# Designing a minibinder for a GyrI-like domain-containing protein

The target is a GyrI-like domain-containing protein from Actinomycetota.

Target sequence: MSAMLEAEVKRTEPMTVAYIVMSGSYDQIPQAMGRLYGWLGGKGLRPEGMPHGVYLTDPAEGPIEQARWEVWAPVTDEAAEMPADAAGLGVKRVPAMLVAAAMHKGPYESIGATYEGLMRWVTEHGYHVSGPPEEVYFSDPSLVPPEEYLTEVLVPVAT

Starting binder sequence: MIEEMKRTVQRLEDDPDPPMDEIRALHRAALAYLRENIDELSPRERKAVVDLKVAAVLLKFAHIERHQ

None of these binders has been made or assayed, so every structure and binding effect is a prediction.

## F61D

In helix 3 of the binder, F61 rests against the target's G34 and Y37. What happens when aspartate takes its place?

Predicted affinity rises, and this variant becomes the current lead. D61 makes no lasting contact, and the binder's V57 loses touch with target Y37. The contacts do not explain the gain, though they suggest this patch is dispensable.

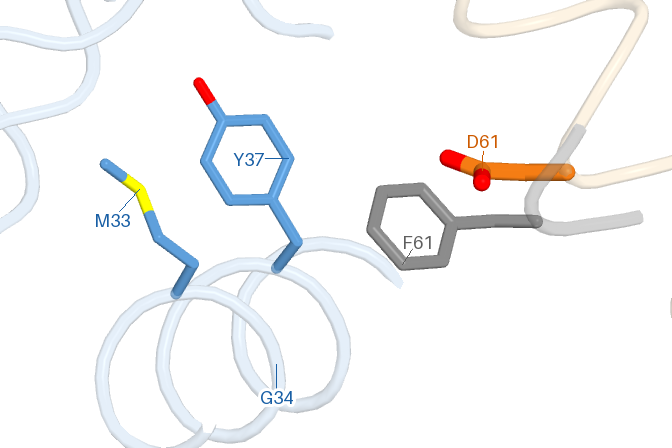
F61D beside target M33, G34 and Y37, with the old side chain gray, the new one orange and target residues blue. In every panel, a dashed line is a polar contact in that particular model; a bond that most other predictions lack is treated as absent in the text.

## L31M

The binder's L31, in helix 2, sits among target F138, S139, V144, E148 and L150. How does methionine fare here?

The modelled interaction gets much weaker, and leucine stays. M31 no longer reaches V144 or E148, and the binder's H27 loses its hydrogen bond to the backbone of target D140. Branched leucine probably fills this largely nonpolar site better than a flexible chain.

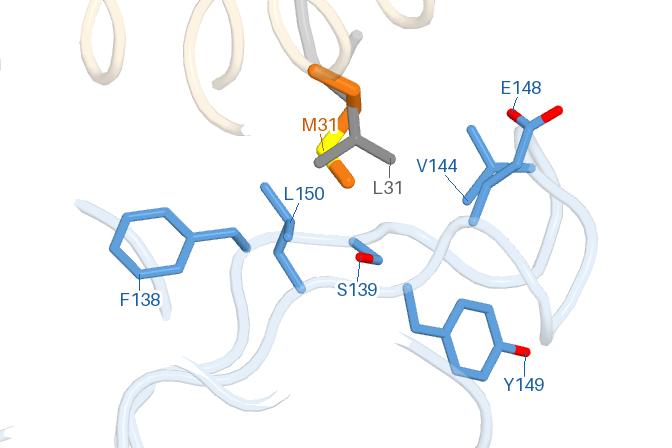
L31M with target F138, S139, V144, E148 and L150.

## D14N

D14, in binder helix 1, has no persistent contact with the target. Does removing its charge matter?

Predicted affinity is essentially unchanged, so the current lead stands. N14 also stays clear of the target, which likely explains the indifference.

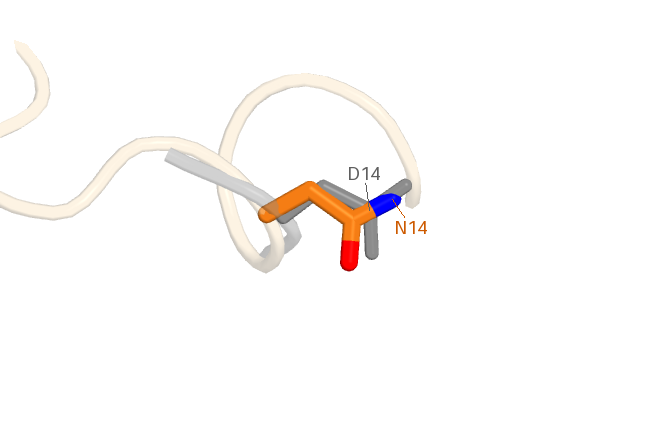
D14N, with no target residue near enough to draw.

## R28K+I38V+R46Y+V54I

In the binder, R28 touches target V144 and forms a salt bridge with E148, while I38 meets target M103. Binder R46 pairs with target E152 near the like-charged K10, and binder V54 lies against target P47, G49 and M50. What do these replacements do together?

Predicted affinity falls sharply, and none is kept. K28 retains the salt bridge but loses V144, and V38 still meets M103. Y46 trades its salt bridge for contact with F138, while I54 exchanges M50 for E48. Any of these shifts could contribute.

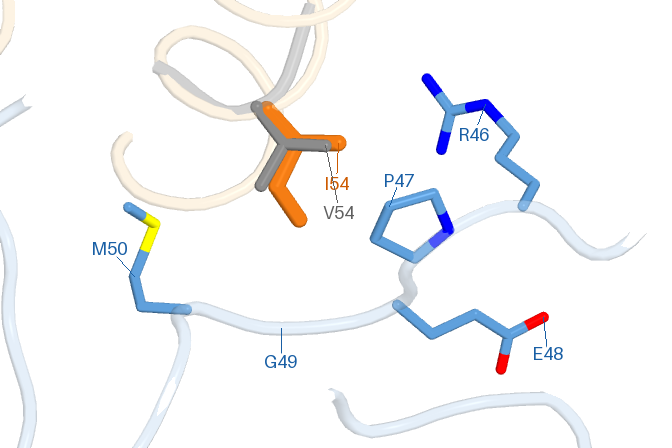
V54I with target P47, E48, G49 and M50.

## R28E

The binder's R28 contacts target V144 and pairs with E148. What follows from reversing its charge?

The replacement is computed to be unfavorable and is dropped. E28 loses both contacts and puts a negative charge near E148, probably turning attraction into repulsion.

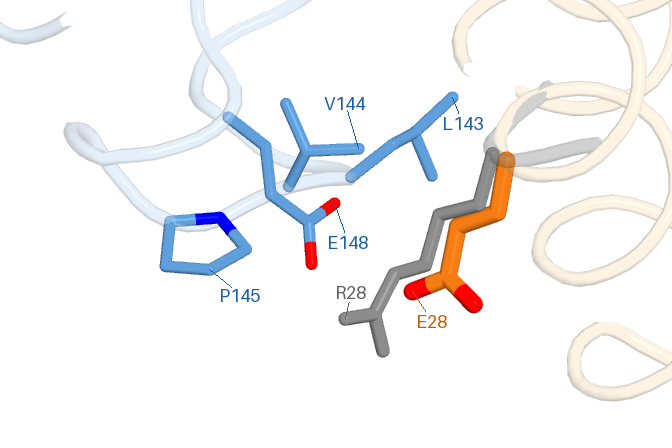
R28E with target V144 and E148.

## E22D+A25S+L26F+H27F

In binder helix 2, E22, A25 and L26 make no regular target contact. H27 touches target D140 and L143 and hydrogen-bonds to the D140 backbone. How does this set of replacements perform?

The variant is predicted to bind more tightly and becomes the current lead. F27 gives up the hydrogen bond but contacts target M50, S139, D140, L143 and V144, while the other new residues remain off the interface. Broader nonpolar contact is a plausible cause, although this variant cannot separate the replacements.

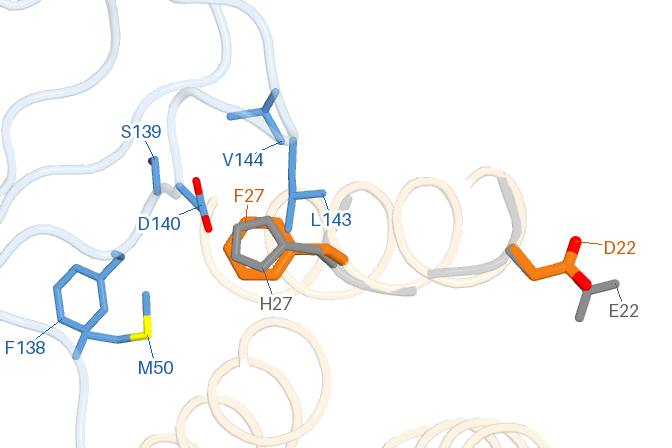
H27F and E22D, with target M50, S139, D140, L143 and V144.

## A55V

A55, in binder helix 3, only grazes target R46. What does the bulkier valine do?

The modelled interaction holds steady, and alanine is retained. V55 likewise just brushes R46, apparently too peripheral for its extra bulk to count.

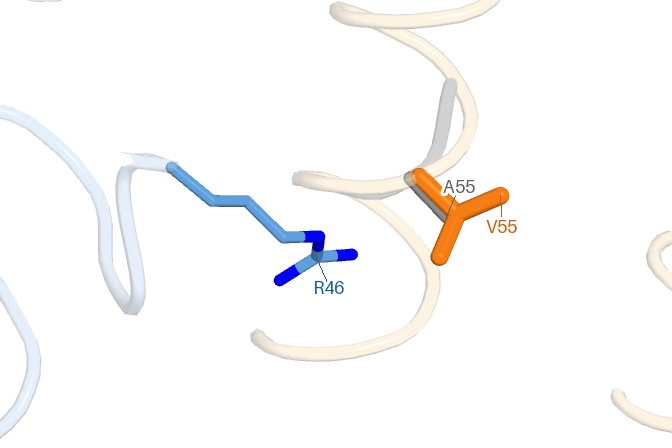
A55V near target R46.

## K53L

The binder's K53, in helix 3, hydrogen-bonds to the backbone of target F138. What is the effect of leucine, whose side chain cannot form that bond?

Predicted affinity increases, making this the current lead. L53 nestles against target M50 and F138. These nonpolar neighbors probably suit a medium-sized hydrophobic residue better than a charged one, which is costly to shield from water.

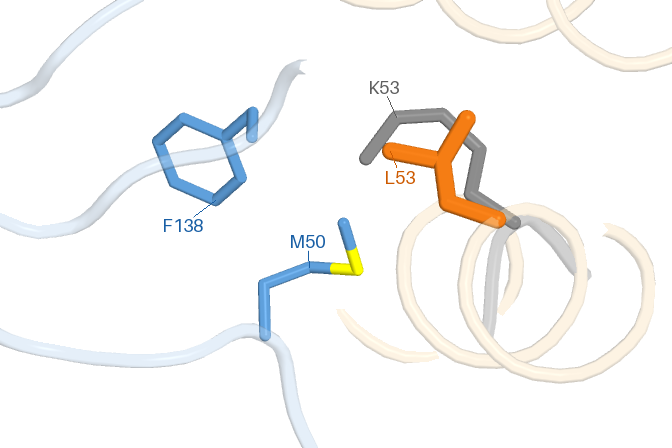
K53L with target M50 and F138.

## L53W

The binder's L53 now lies against target M50 and F138. How does tryptophan compare?

This variant is predicted to bind far more weakly, so leucine remains. W53 keeps both neighbors, adds P51 and hydrogen-bonds to the F138 backbone. However, binder F27 loses target M50, binder L31 loses target S139, and binder L34 loses target L150. Despite gains elsewhere, the large ring seems to disturb the surrounding fit.

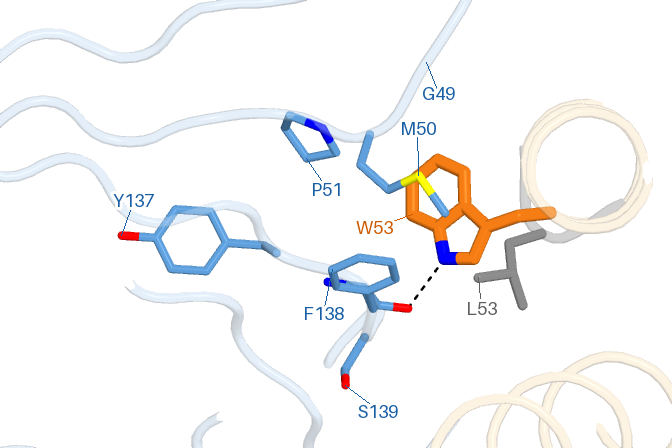
L53W with target M50, P51 and F138.

## A62E

A62, in binder helix 3, has no stable partner on the target. Does a negative charge here make a difference?

Predicted affinity stays level, and the replacement is not adopted. E62 finds no partner either, so its charge probably has little to act on.

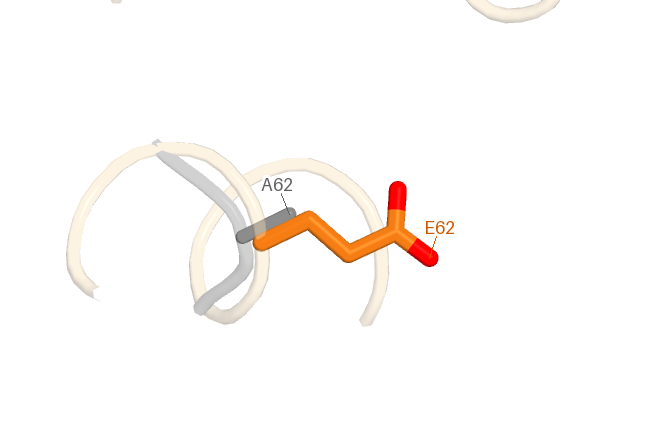
A62E, with no target residue within drawing range.

## F27M+R28K+R46K+L58N

Binder F27 contacts target M50, S139, D140, L143 and V144. The binder's R28 and R46 pair with target E148 and E152, respectively, and its L58 rests on target R46 and P47. What comes of changing all four?

Predicted affinity decreases steeply, leaving the current lead in place. M27 and K28 touch only L143, K46 disengages, and N58 hydrogen-bonds to the P47 backbone. Binder L53 also loses target M50 and F138. The loss of nonpolar contact and both salt bridges is a likely cause, but no single replacement can be blamed from this variant.

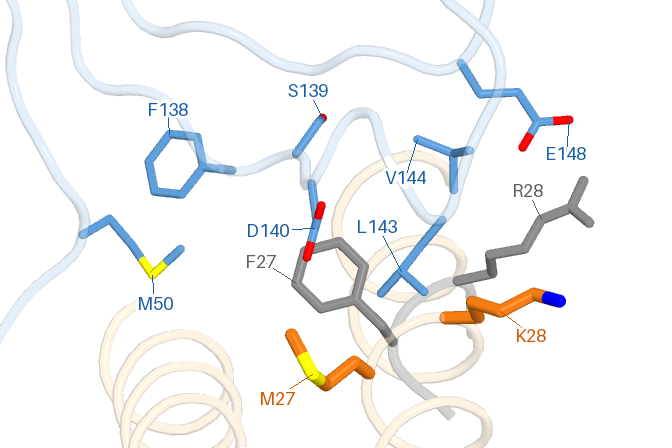
F27M and R28K with target M50, D140, L143, V144 and E148.

## D51G

D51, in binder helix 3, makes only glancing contact with target E48. What if its side chain is removed?

There is no appreciable change in predicted affinity, and aspartate stays. G51 has no lasting contact, suggesting that the brush with E48 matters little.

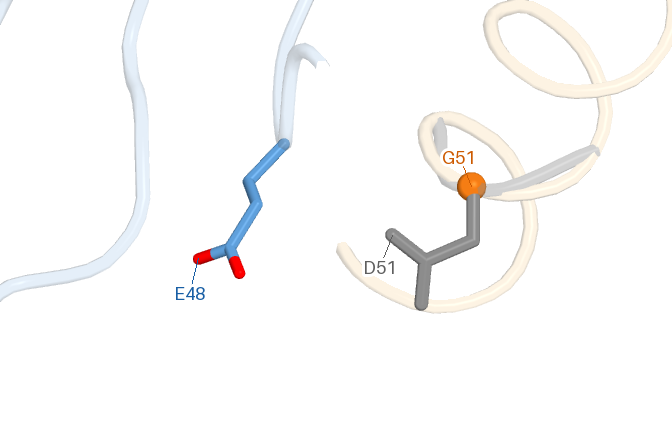
D51G near target E48.

## R24V+R35E+R46T+V57N

Binder R24 touches target L143. Binder R35 lies along target K105, E148 and L150 and hydrogen-bonds to the backbone of E147 and E148. The binder's R46 pairs with target E152, and its V57 meets target D140. How does this combination fare?

It is computed to be strongly unfavorable and is discarded. V24 keeps L143, and E35 gains a salt bridge with K105 but loses the backbone bonds. T46 loses its pairing, and N57 only skims M50, D140 and L143. The new salt bridge apparently cannot offset the combined losses.

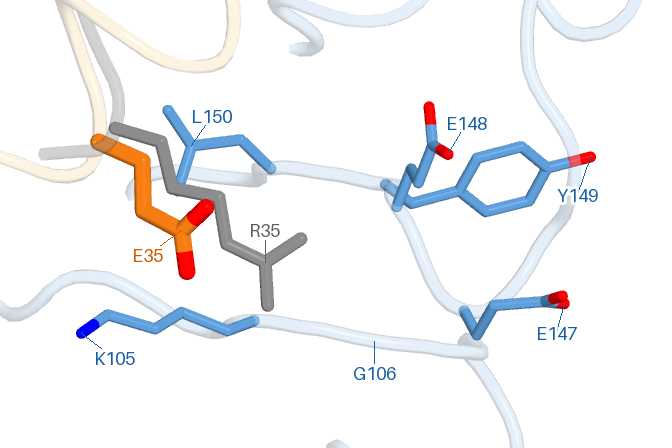
R35E with target K105, E147, E148 and L150.

## L34F

L34, in binder helix 2, sits against target F138 and L150. What does an aromatic ring do here?

Predicted affinity is about the same, so the current lead keeps leucine. F34 preserves both contacts and adds M103. The site seems to accept either hydrophobic residue without rewarding the larger one.

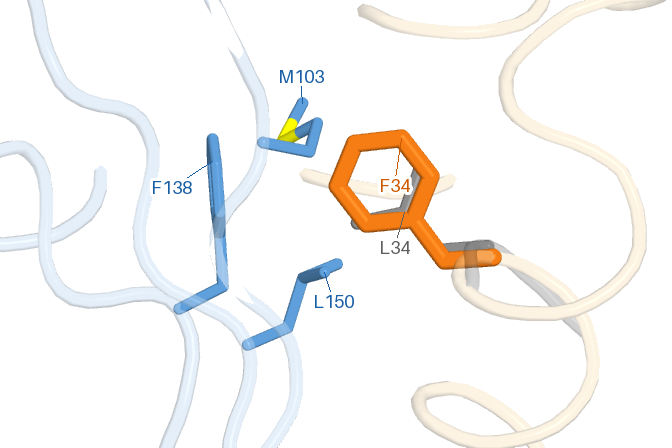
L34F with target M103, F138 and L150.

## F27R

The binder's F27 spans target M50, S139, D140, L143 and V144. How does arginine do beside the acidic D140?

The modelled interaction weakens greatly, and phenylalanine stays. R27 forms a salt bridge with D140 and touches L143, but loses M50, S139 and V144. Binder L31 and L53 also lose target L150 and M50, respectively. The charge pair appears to be a poor substitute for the ring's broad contact.

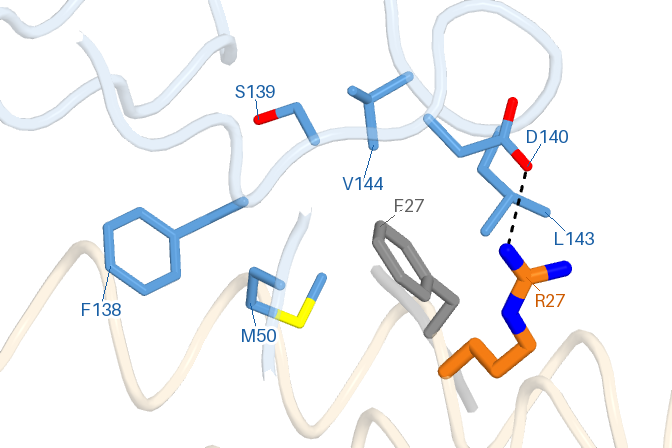
F27R with target M50, S139, D140, L143 and V144.

## I38V

I38, in binder helix 2, touches target M103. What does the shorter valine do on its own?

Predicted affinity hardly moves, and isoleucine is kept. V38 still reaches M103, so this replacement alone is unlikely to explain the result of R28K+I38V+R46Y+V54I.

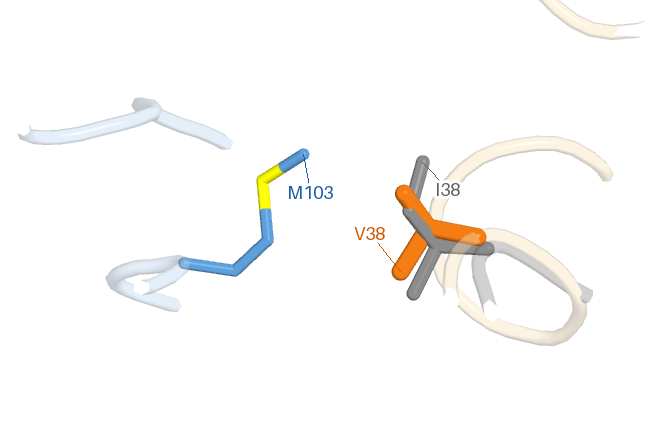
I38V with target M103.

## F27M

Binder F27 lies among target M50, S139, D140, L143 and V144. What happens when methionine, also nonpolar, is the only replacement?

Predicted affinity falls a long way, and the variant is set aside. M27 touches only L143. Binder R28 loses target V144 and its salt bridge with E148, and binder L31 loses target L150. Hydrophobicity alone seems insufficient: the flat, rigid ring probably also helps seat its neighbors. This replacement could account for much of the result of F27M+R28K+R46K+L58N.

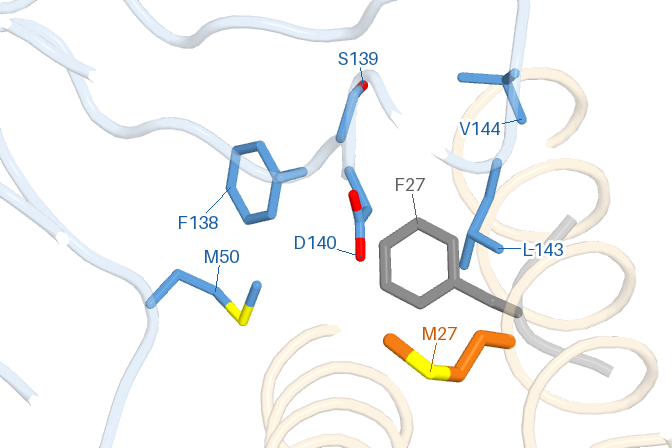
F27M with target M50, S139, D140, L143 and V144.

## What this target wants from a binder

The best design carries E22D+A25S+L26F+H27F+K53L+F61D and is predicted to bind much more tightly than the starting binder.

Final binder sequence: MIEEMKRTVQRLEDDPDPPMDDIRSFFRAALAYLRENIDELSPRERKAVVDLLVAAVLLKDAHIERHQ

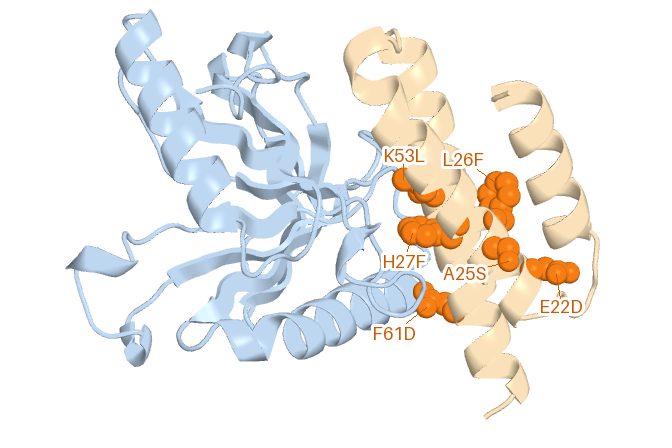
The final complex, with the target pale blue, the binder pale orange and side chains that differ from the start as orange spheres.

The predictions favor a closely fitted nonpolar core from binder helices 2 and 3, covering target M50, F138, L143, V144 and L150. It works best with phenylalanine at binder position 27 and leucine at 31 and 53. Position 34 accepts leucine or phenylalanine, and 38 accepts isoleucine or valine.

Around that core, the predictions favor arginine at binder position 28, facing target E148, and aspartate over phenylalanine at 61. Binder R35 bonds to the target backbone, and binder R46 and K60 pair with target E152 and D140, but none was varied alone. The replacements tried at binder positions 14, 51, 55 and 62 make little predicted difference.

The modelled results argue against methionine at binder position 27 or 31, arginine at 27, glutamate at 28 and tryptophan at 53. They give no reason to add a hydrogen bond or salt bridge at the expense of the core's fit.